A patch of protein surface that mixes charges with rings sets a binder two tasks: covering the greasy surfaces and finding partners for the polar groups that lose water along the way. The site here, on an E3 ubiquitin-protein ligase from Heteroconchia (possibly a single domain of it), offered a tyrosine and two prolines among a lysine, threonines and aspartates, mostly in loops. All structures and outcomes below are model predictions, untested by experiment.

Target sequence: MVEPVICNPKKLKCGHIFCGECIDQSLRFKQWCPACGLVCGKITGDQPPGKMTVKQTQGFCTGYERDAKISITYEIFEGRQSECHPCPGKLYKGIMKTAYLPDNEQGRNICRMLRVAFERKLVFTIGSYRTTGQEGLITWNAIYHKTDNRPYTKFGYPDPTYLDSVTDELKRKGITLDDINPSDKLEGIITSD

Starting minibinder, 63 residues: QSPEEYDEDYALMLRLYGAGLAPNGAAYFRQALRVLDRLRRAGMSEKSYKAWKKMIEEALARQ

In silico complex, binder last:
């Protein structure tokens, strides 16, 4: 088919232009620019139901000794996989994970972005990986967390790369500072269905 | 280098950094830099390498 003219052109936020019908169909399937991959809207994931609790706790993150510590506890309830998961109807065991951030401007903003990710079901996923015969393993969904409260550990602090790296990971999930309100209360409990 | 050997070196670098913070710890920081160079050769990103190197060298300079 020869198509020199774009009918009903639509311009995405990244600046690329497409046929309006074609881009509407593409965005219904995947909310990203087909030409450059910039996320163009809200994406959601397949995270199972759970709870996210944010508290300021005693101590600090190593390397951030002037900041208080934010503790984030995720609880994902046990259940059965749904149609959006690898093995619908199969059981998965619940998990509980705690992660830590420094209570400074960057850490608070990351915490608020993680809340958005949790609400959008993007923090955890159910893997299709089955090397042990287990089905429905809940795993992190490409958003790295510091889960070790002991200093000088692989999954803890110090780590001069972590805050910037997790910010980039959240951006790849379509979550940036534009998605949060810095005036929102940091501490609290949210539930995802 | 296997993923397990990478993790062992990363943990070693962290322990050496922590040890270097004590008085007269300069040798530990220098060892941490050598382990960091090994991690770089094993695939650590240049951005991560530079961030770790800067942190360790600043600590060494304060010794």
């Amino acid at each position: 088919m020869v198509e020199p003219v774009i009918c009903n052109p639509k311009k995405l936020k990244c600046g690329h232009i497409f046929c309006g019908e074609c881009i509407d169909q593409s965005l219904r399937f995947k909310q990203w620019c087909p030409a450059c991959g910039l996320v163009c809207g809200k994406i959601t994931g397949d995270q199972p139901p759970g709870k996210m609790t944010v508290k300021q706790t005693q101590g600090f993150c190593t390397g951030y000794e002037r900041d208080a510590k934010i503790s984030i506890t995720y609880e994902i309830f046990e259940g059965r996989q749904s149609e959006c998961h690898p093995c619908p109807g199969k059981l998965y065991k619940g998990i509980m994970k705690t992660a830590y951030l420094p209570d400074n401007e960057q850490g608070r903003n990351i915490c608020r972005m993680l809340r958005v990710a949790f609400e959008r079901k993007l923090v955890f996923t159910i893997g299709s990986y089955r090397t042990t015969g287990q089905e429905g393993l809940i795993t992190w969904n490409a958003i790295y967390h510091k889960t070790d409260n002991r200093p000088y550990t692989k999954f803890g602090y110090p780590d001069p790369t972590y805050l910037d790296s997790v910010t980039d990971e959240l951006k790849r999930k379509g979550i940036t500072l534009d998605d949060i309100n810095p005036s929102d209360k940091l501490e609290g409990i949210i539930t995802s269905d | 280098q296997s993923p397990e050997e990478y993790d062992e070196d990363y943990a070693l670098m962290l322990r050496l950094y922590g040890a270097g913070l004590a008085p007269n710890g300069a040798a530990y920081f220098r060892q941490a830099l050598r382990v960091l160079d090994r991690l770089r050769r094993a695939g650590m990103s240049e951005k991560s390498y530079k961030a770790w190197k800067k942190m360790i060298e600043e600590a060494l300079a304060r010794q």

The binder's first helix laid Asp7 and Tyr10 against the target's Lys154, Leu14 against Tyr152, Thr153 and Pro158, and Tyr17 and Leu21 against Tyr152. From its third helix, Ala51, Trp52 and Met55 covered the target's Pro158 to Pro160, while Lys47 paired with Asp168. Each trial changed the working design, the best one so far.

Bottom line on the first trial, D7V with K47P: poorer predicted binding. Val7 only grazed the target's Lys154, and Pro47 made no lasting contact, so two salt bridges were gone. Proline can also strain a helix, but the swaps' separate costs were unknown.

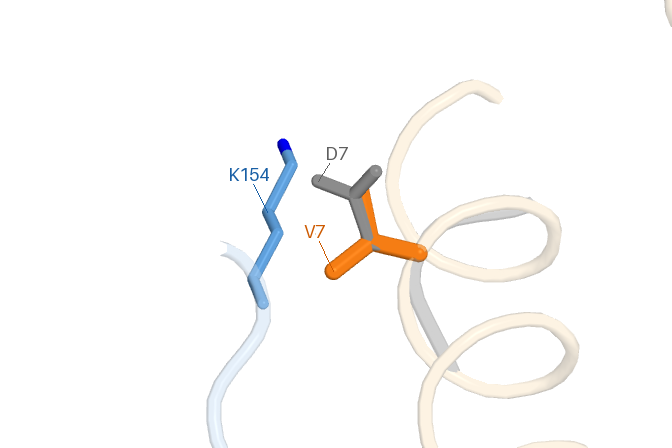
D7V beside target Lys154, with the old binder laid onto the new pose; old side chains are gray, new ones orange and target residues blue. The close-ups each come from a single predicted structure, whose polar contacts are dashed; the discussion ignores those that don't recur across predictions.

In this binder, D7F with L14T reduced predicted binding. Phe7 lost hold of the target's Lys154, and the shorter Thr14 reached Tyr152 but neither Thr153 nor Pro158. The binder's Lys47 also lost its salt bridge, so the damage extended beyond the swapped positions.

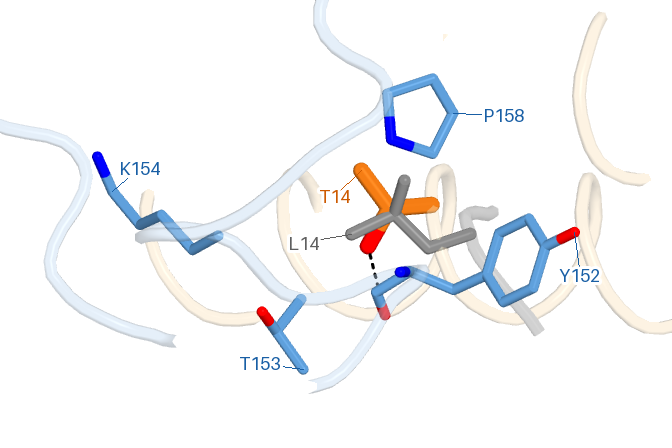
L14T with target Tyr152, Thr153, Lys154 and Pro158.

Variant Y10W, set against the target, showed a loss in computed affinity. Both rings packed against the target's Lys154, whose long carbon chain suits an aromatic neighbor. The contacts did not explain the loss, though the larger indole may have fitted less comfortably.

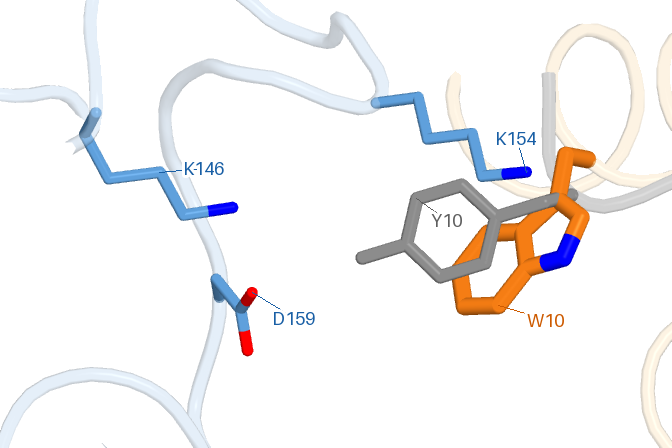
Y10W with target Lys146, Lys154 and Asp159.

For M55V, the bottom line was weaker modelled binding. Methionine had spanned the target's Pro158 and Pro160, whereas the short, branched valine reached only Pro160. The binder's Trp52 traded Asp159 for Pro158, and its Leu21 lost Tyr152. Position 55 probably needed reach as well as a nonpolar character.

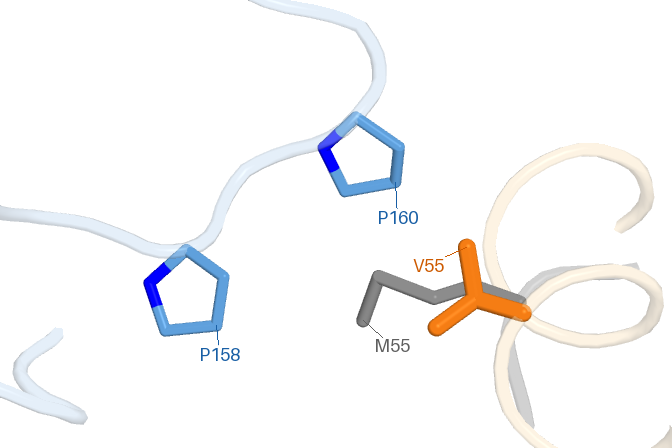
M55V with target Pro158 and Pro160.

Together, L14D, Y17W, S48T and W52Y sharply reduced predicted binding. The model could not place this variant reliably, leaving no new contacts to read. A carboxylate where Leu14 had met the target's Tyr152 and Pro158 was a plausible liability, but two contacting aromatic residues and the peripheral Ser48 had changed too.

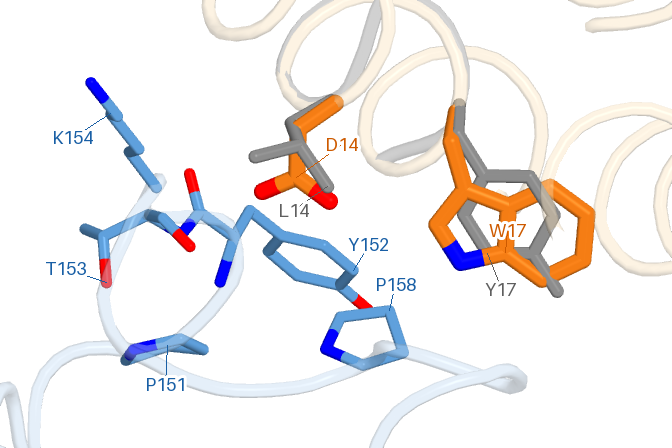
L14D and Y17W, laid onto the earlier design's pose, with target Pro151, Tyr152, Thr153, Lys154 and Pro158.

The variant carrying L14E and M55H showed a large loss in computed affinity. Again no dependable pose emerged. Both original side chains had rested on the target's Pro158, and their more polar replacements would likely have paid to shed water against a ring that offers no side-chain hydrogen bond.

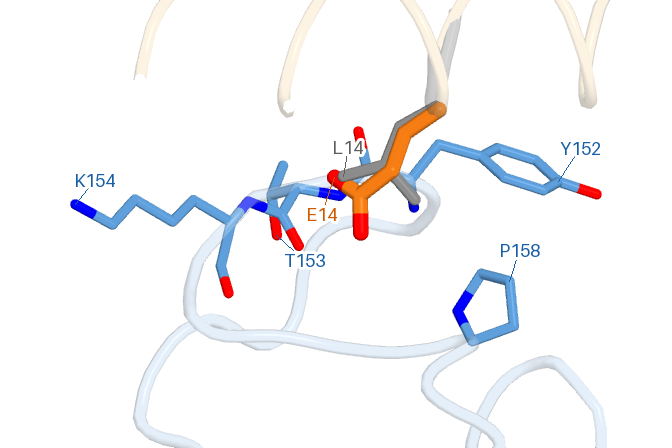
L14E, laid onto the earlier design's pose, with target Tyr152, Thr153, Lys154 and Pro158.

Bottom line on L21F: predicted binding essentially unaffected. Phe21 merely brushed the target's Tyr152, where leucine had packed, and the binder's Trp52 exchanged Asp159 for Pro158. This contact at the far end of the first helix seemed to matter little, and the starting sequence remained the working design.

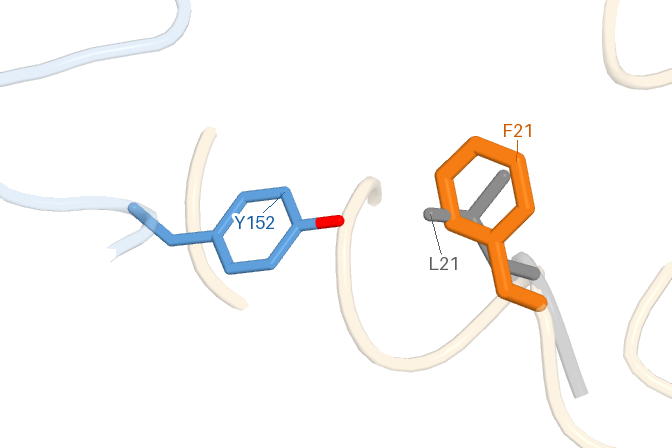
L21F with target Tyr152.

In this binder, D7W, L14N, S48D and W52F together lowered modelled binding. Asn14 gave up the target's Thr153 but hydrogen-bonded to the backbone of Pro158. Asp48 and Phe52 both reached Thr161, although Phe52 left Asp159. Trp7 still lay against Lys154 but could not form a salt bridge, and the binder's Lys47 lost its own. The new contacts evidently did not repay the losses.

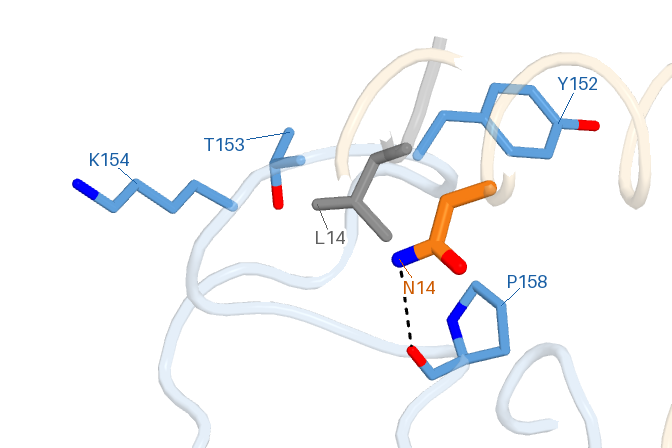
L14N with target Tyr152, Thr153, Lys154 and Pro158.

Variant K47Y showed a gain in predicted affinity. In the third helix, lysine's salt bridge to the target's Asp168 gave way to a tyrosine that packed on Thr161 and hydrogen-bonded to Asp164. An exposed ion pair often contributes little, and a ring that both covered surface and donated a hydrogen bond probably offered more. This became the working design.

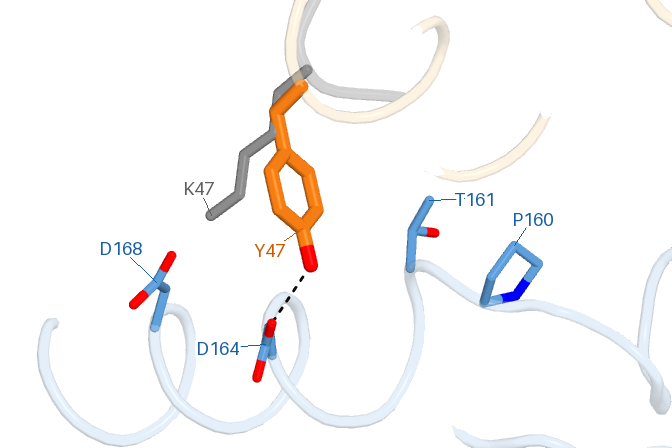
K47Y with target Pro160, Thr161, Asp164 and Asp168.

For L14Y with Y17F, the bottom line was much poorer predicted binding. The binder shifted: Tyr14 kept the target's Tyr152 and Thr153 and bonded to the Pro158 backbone, while Phe17 left Tyr152 for Thr62, Gly63 and Pro158. The binder's Met55 gained the target's Gly63 and Tyr64, and its Arg62 paired with Glu65. However, Asp7 and Tyr10 both let go of Lys154, which may have outweighed everything gained.

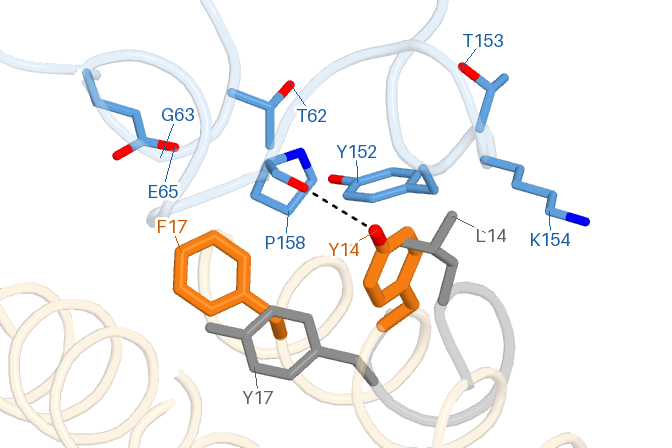
L14Y and Y17F with target Thr62, Gly63, Glu65, Tyr152, Thr153, Lys154 and Pro158.

On its own, D7L greatly reduced modelled binding. No trustworthy pose remained. Leucine is close to aspartate in size but cannot pair with the target's Lys154, so this single swap was good evidence that the charge mattered, as the earlier combined swaps had suggested.

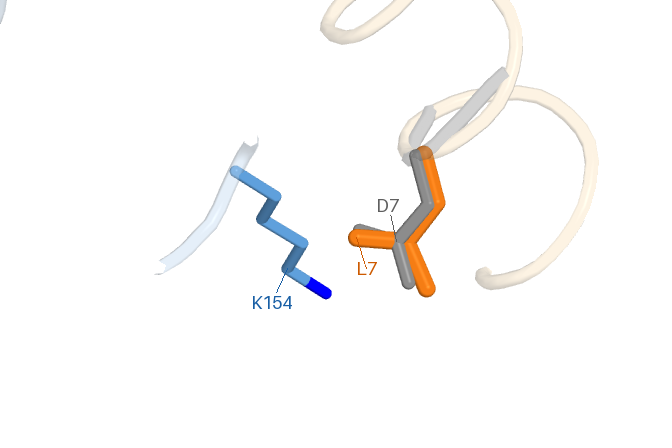
D7L, laid onto the earlier design's pose, with target Lys154.

The variant with F29L and R30N gained computed affinity. Both positions lay in the second helix, with no stable target contact before or after, and the only interface change was that the binder's Trp52 lost Asp159. The contacts did not account for the gain; an effect on the binder's own fold was possible. Both swaps entered the working design.

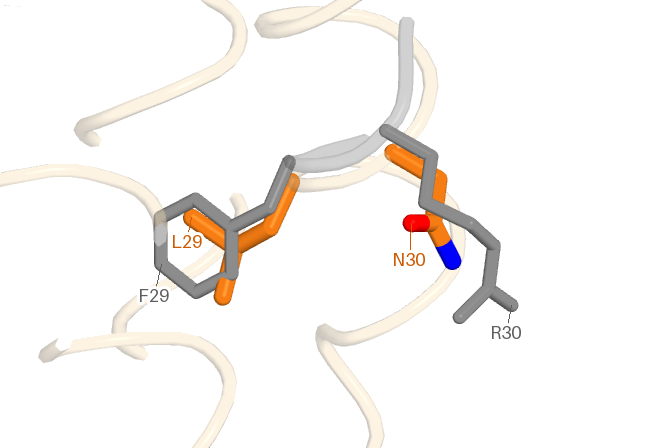
F29L and R30N, with no target residue close enough to be drawn.

Bottom line on Y10A, L14I, G18L and M55W: far weaker predicted binding. The bulky Leu18 reached the target's Thr62, Pro151 and Tyr152, and Trp55 spread over Gly63, Tyr64, Asp159 and Pro160 while leaving Pro158. In the shifted pose, the binder's Arg15 met Tyr152, but Tyr17 lost it, Ile14 missed Thr153, and neither Ala10 nor Asp7 held Lys154. Once more, contacts toward the target's Gly63 came with the loss of that lysine.

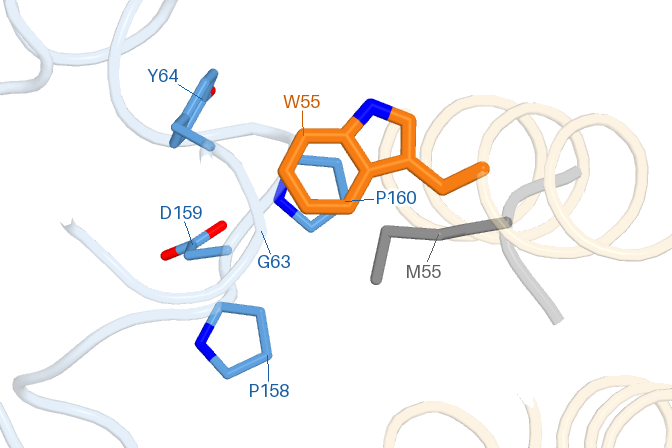
M55W with target Gly63, Tyr64, Pro158, Asp159 and Pro160.

In this binder, A11S, L21R, S45D and S48N together boosted predicted binding. Asn48 packed on the target's Thr161, which serine had hardly reached. Ser11 just grazed Lys154, Arg21 had only a glancing contact with Tyr152, and Asp45, in a loop, stayed clear of the target. The Thr161 contact may have helped, but no swap was tested alone. All four joined the working design.

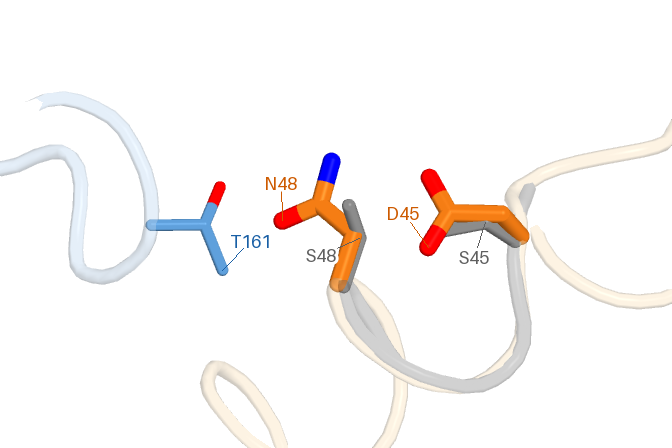
S48N and S45D with target Thr161.

Variant D7Q with L14M suffered a large loss in computed affinity. The model found no convincing placement. Although both swaps looked mild, glutamine removed the charge facing the target's Lys154, and methionine replaced leucine's branched shape against Tyr152 and Pro158. Given D7L, the missing charge might have been enough.

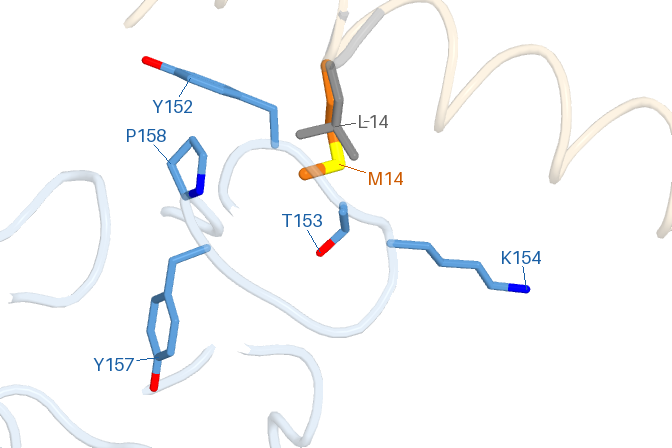
L14M, laid onto the earlier design's pose, with target Tyr152, Thr153, Lys154, Tyr157 and Pro158.

For the reversal Y47K, the bottom line was poorer modelled binding. Lysine now formed a salt bridge with the target's Asp164, but the packing on Thr161 disappeared. Tyrosine had thus outperformed lysine in two backgrounds, whichever aspartate the lysine chose, suggesting that the ring's packing was valuable.

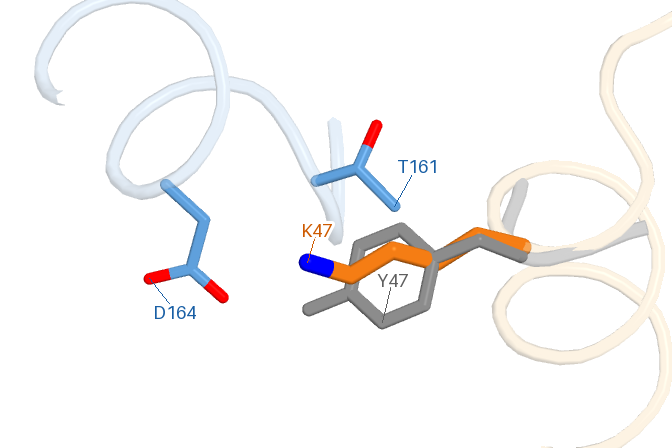
Y47K with target Thr161 and Asp164.

Combined, D7W and R21E severely reduced predicted binding. No reliable pose was found. Trp7 could not replace the salt bridge to the target's Lys154, and Glu21 reversed a charge near Tyr152. An earlier Trp7 variant had kept a pose, so Glu21 or the changed background may have added to the loss.

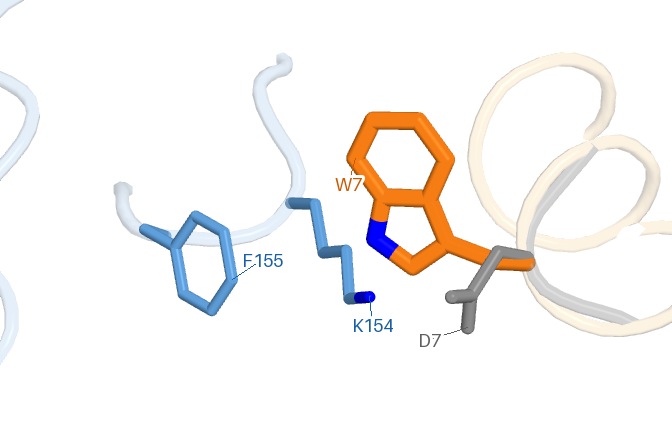
D7W, laid onto the earlier design's pose, with target Lys154 and Phe155.

The best design overall carried A11S, L21R, F29L, R30N, S45D, K47Y and S48N. It was predicted to bind far better than the start, with a confidently modelled interface.

Final sequence: QSPEEYDEDYSLMLRLYGAGRAPNGAAYLNQALRVLDRLRRAGMDEYNYKAWKKMIEEALARQ

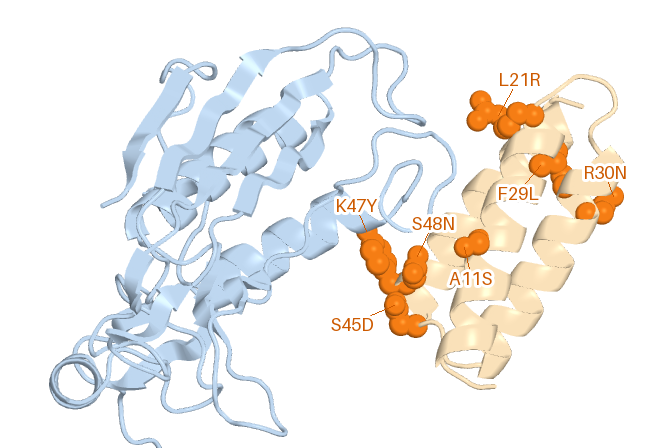
The final complex, with the target pale blue, the binder pale orange and side chains that differ from the start as orange spheres.

For this target, the predictions favor a binder that meets Lys154 with aspartate at position 7 and tyrosine at position 10. They favor nonpolar and aromatic cover for the target's rings: Leu14 and Tyr17 over Tyr152 and Pro158, Trp52 and the long Met55 over both prolines, and Ala51 against Pro160. Every variant that replaced Leu14 fared worse, though each carried other swaps too. At the target's helix, they favor Tyr47, packing on Thr161 and hydrogen-bonding to Asp164, with Asn48 as a less certain helper. Binder position 21 appeared more tolerant.

The predictions weigh against removing the charge at position 7, enlarging the ring at 10, shortening the side chain at 55 or returning to lysine at 47. More tentatively, they disfavor acids at 14 and bulky combinations that draw the binder toward the target's Gly63 at the expense of Lys154.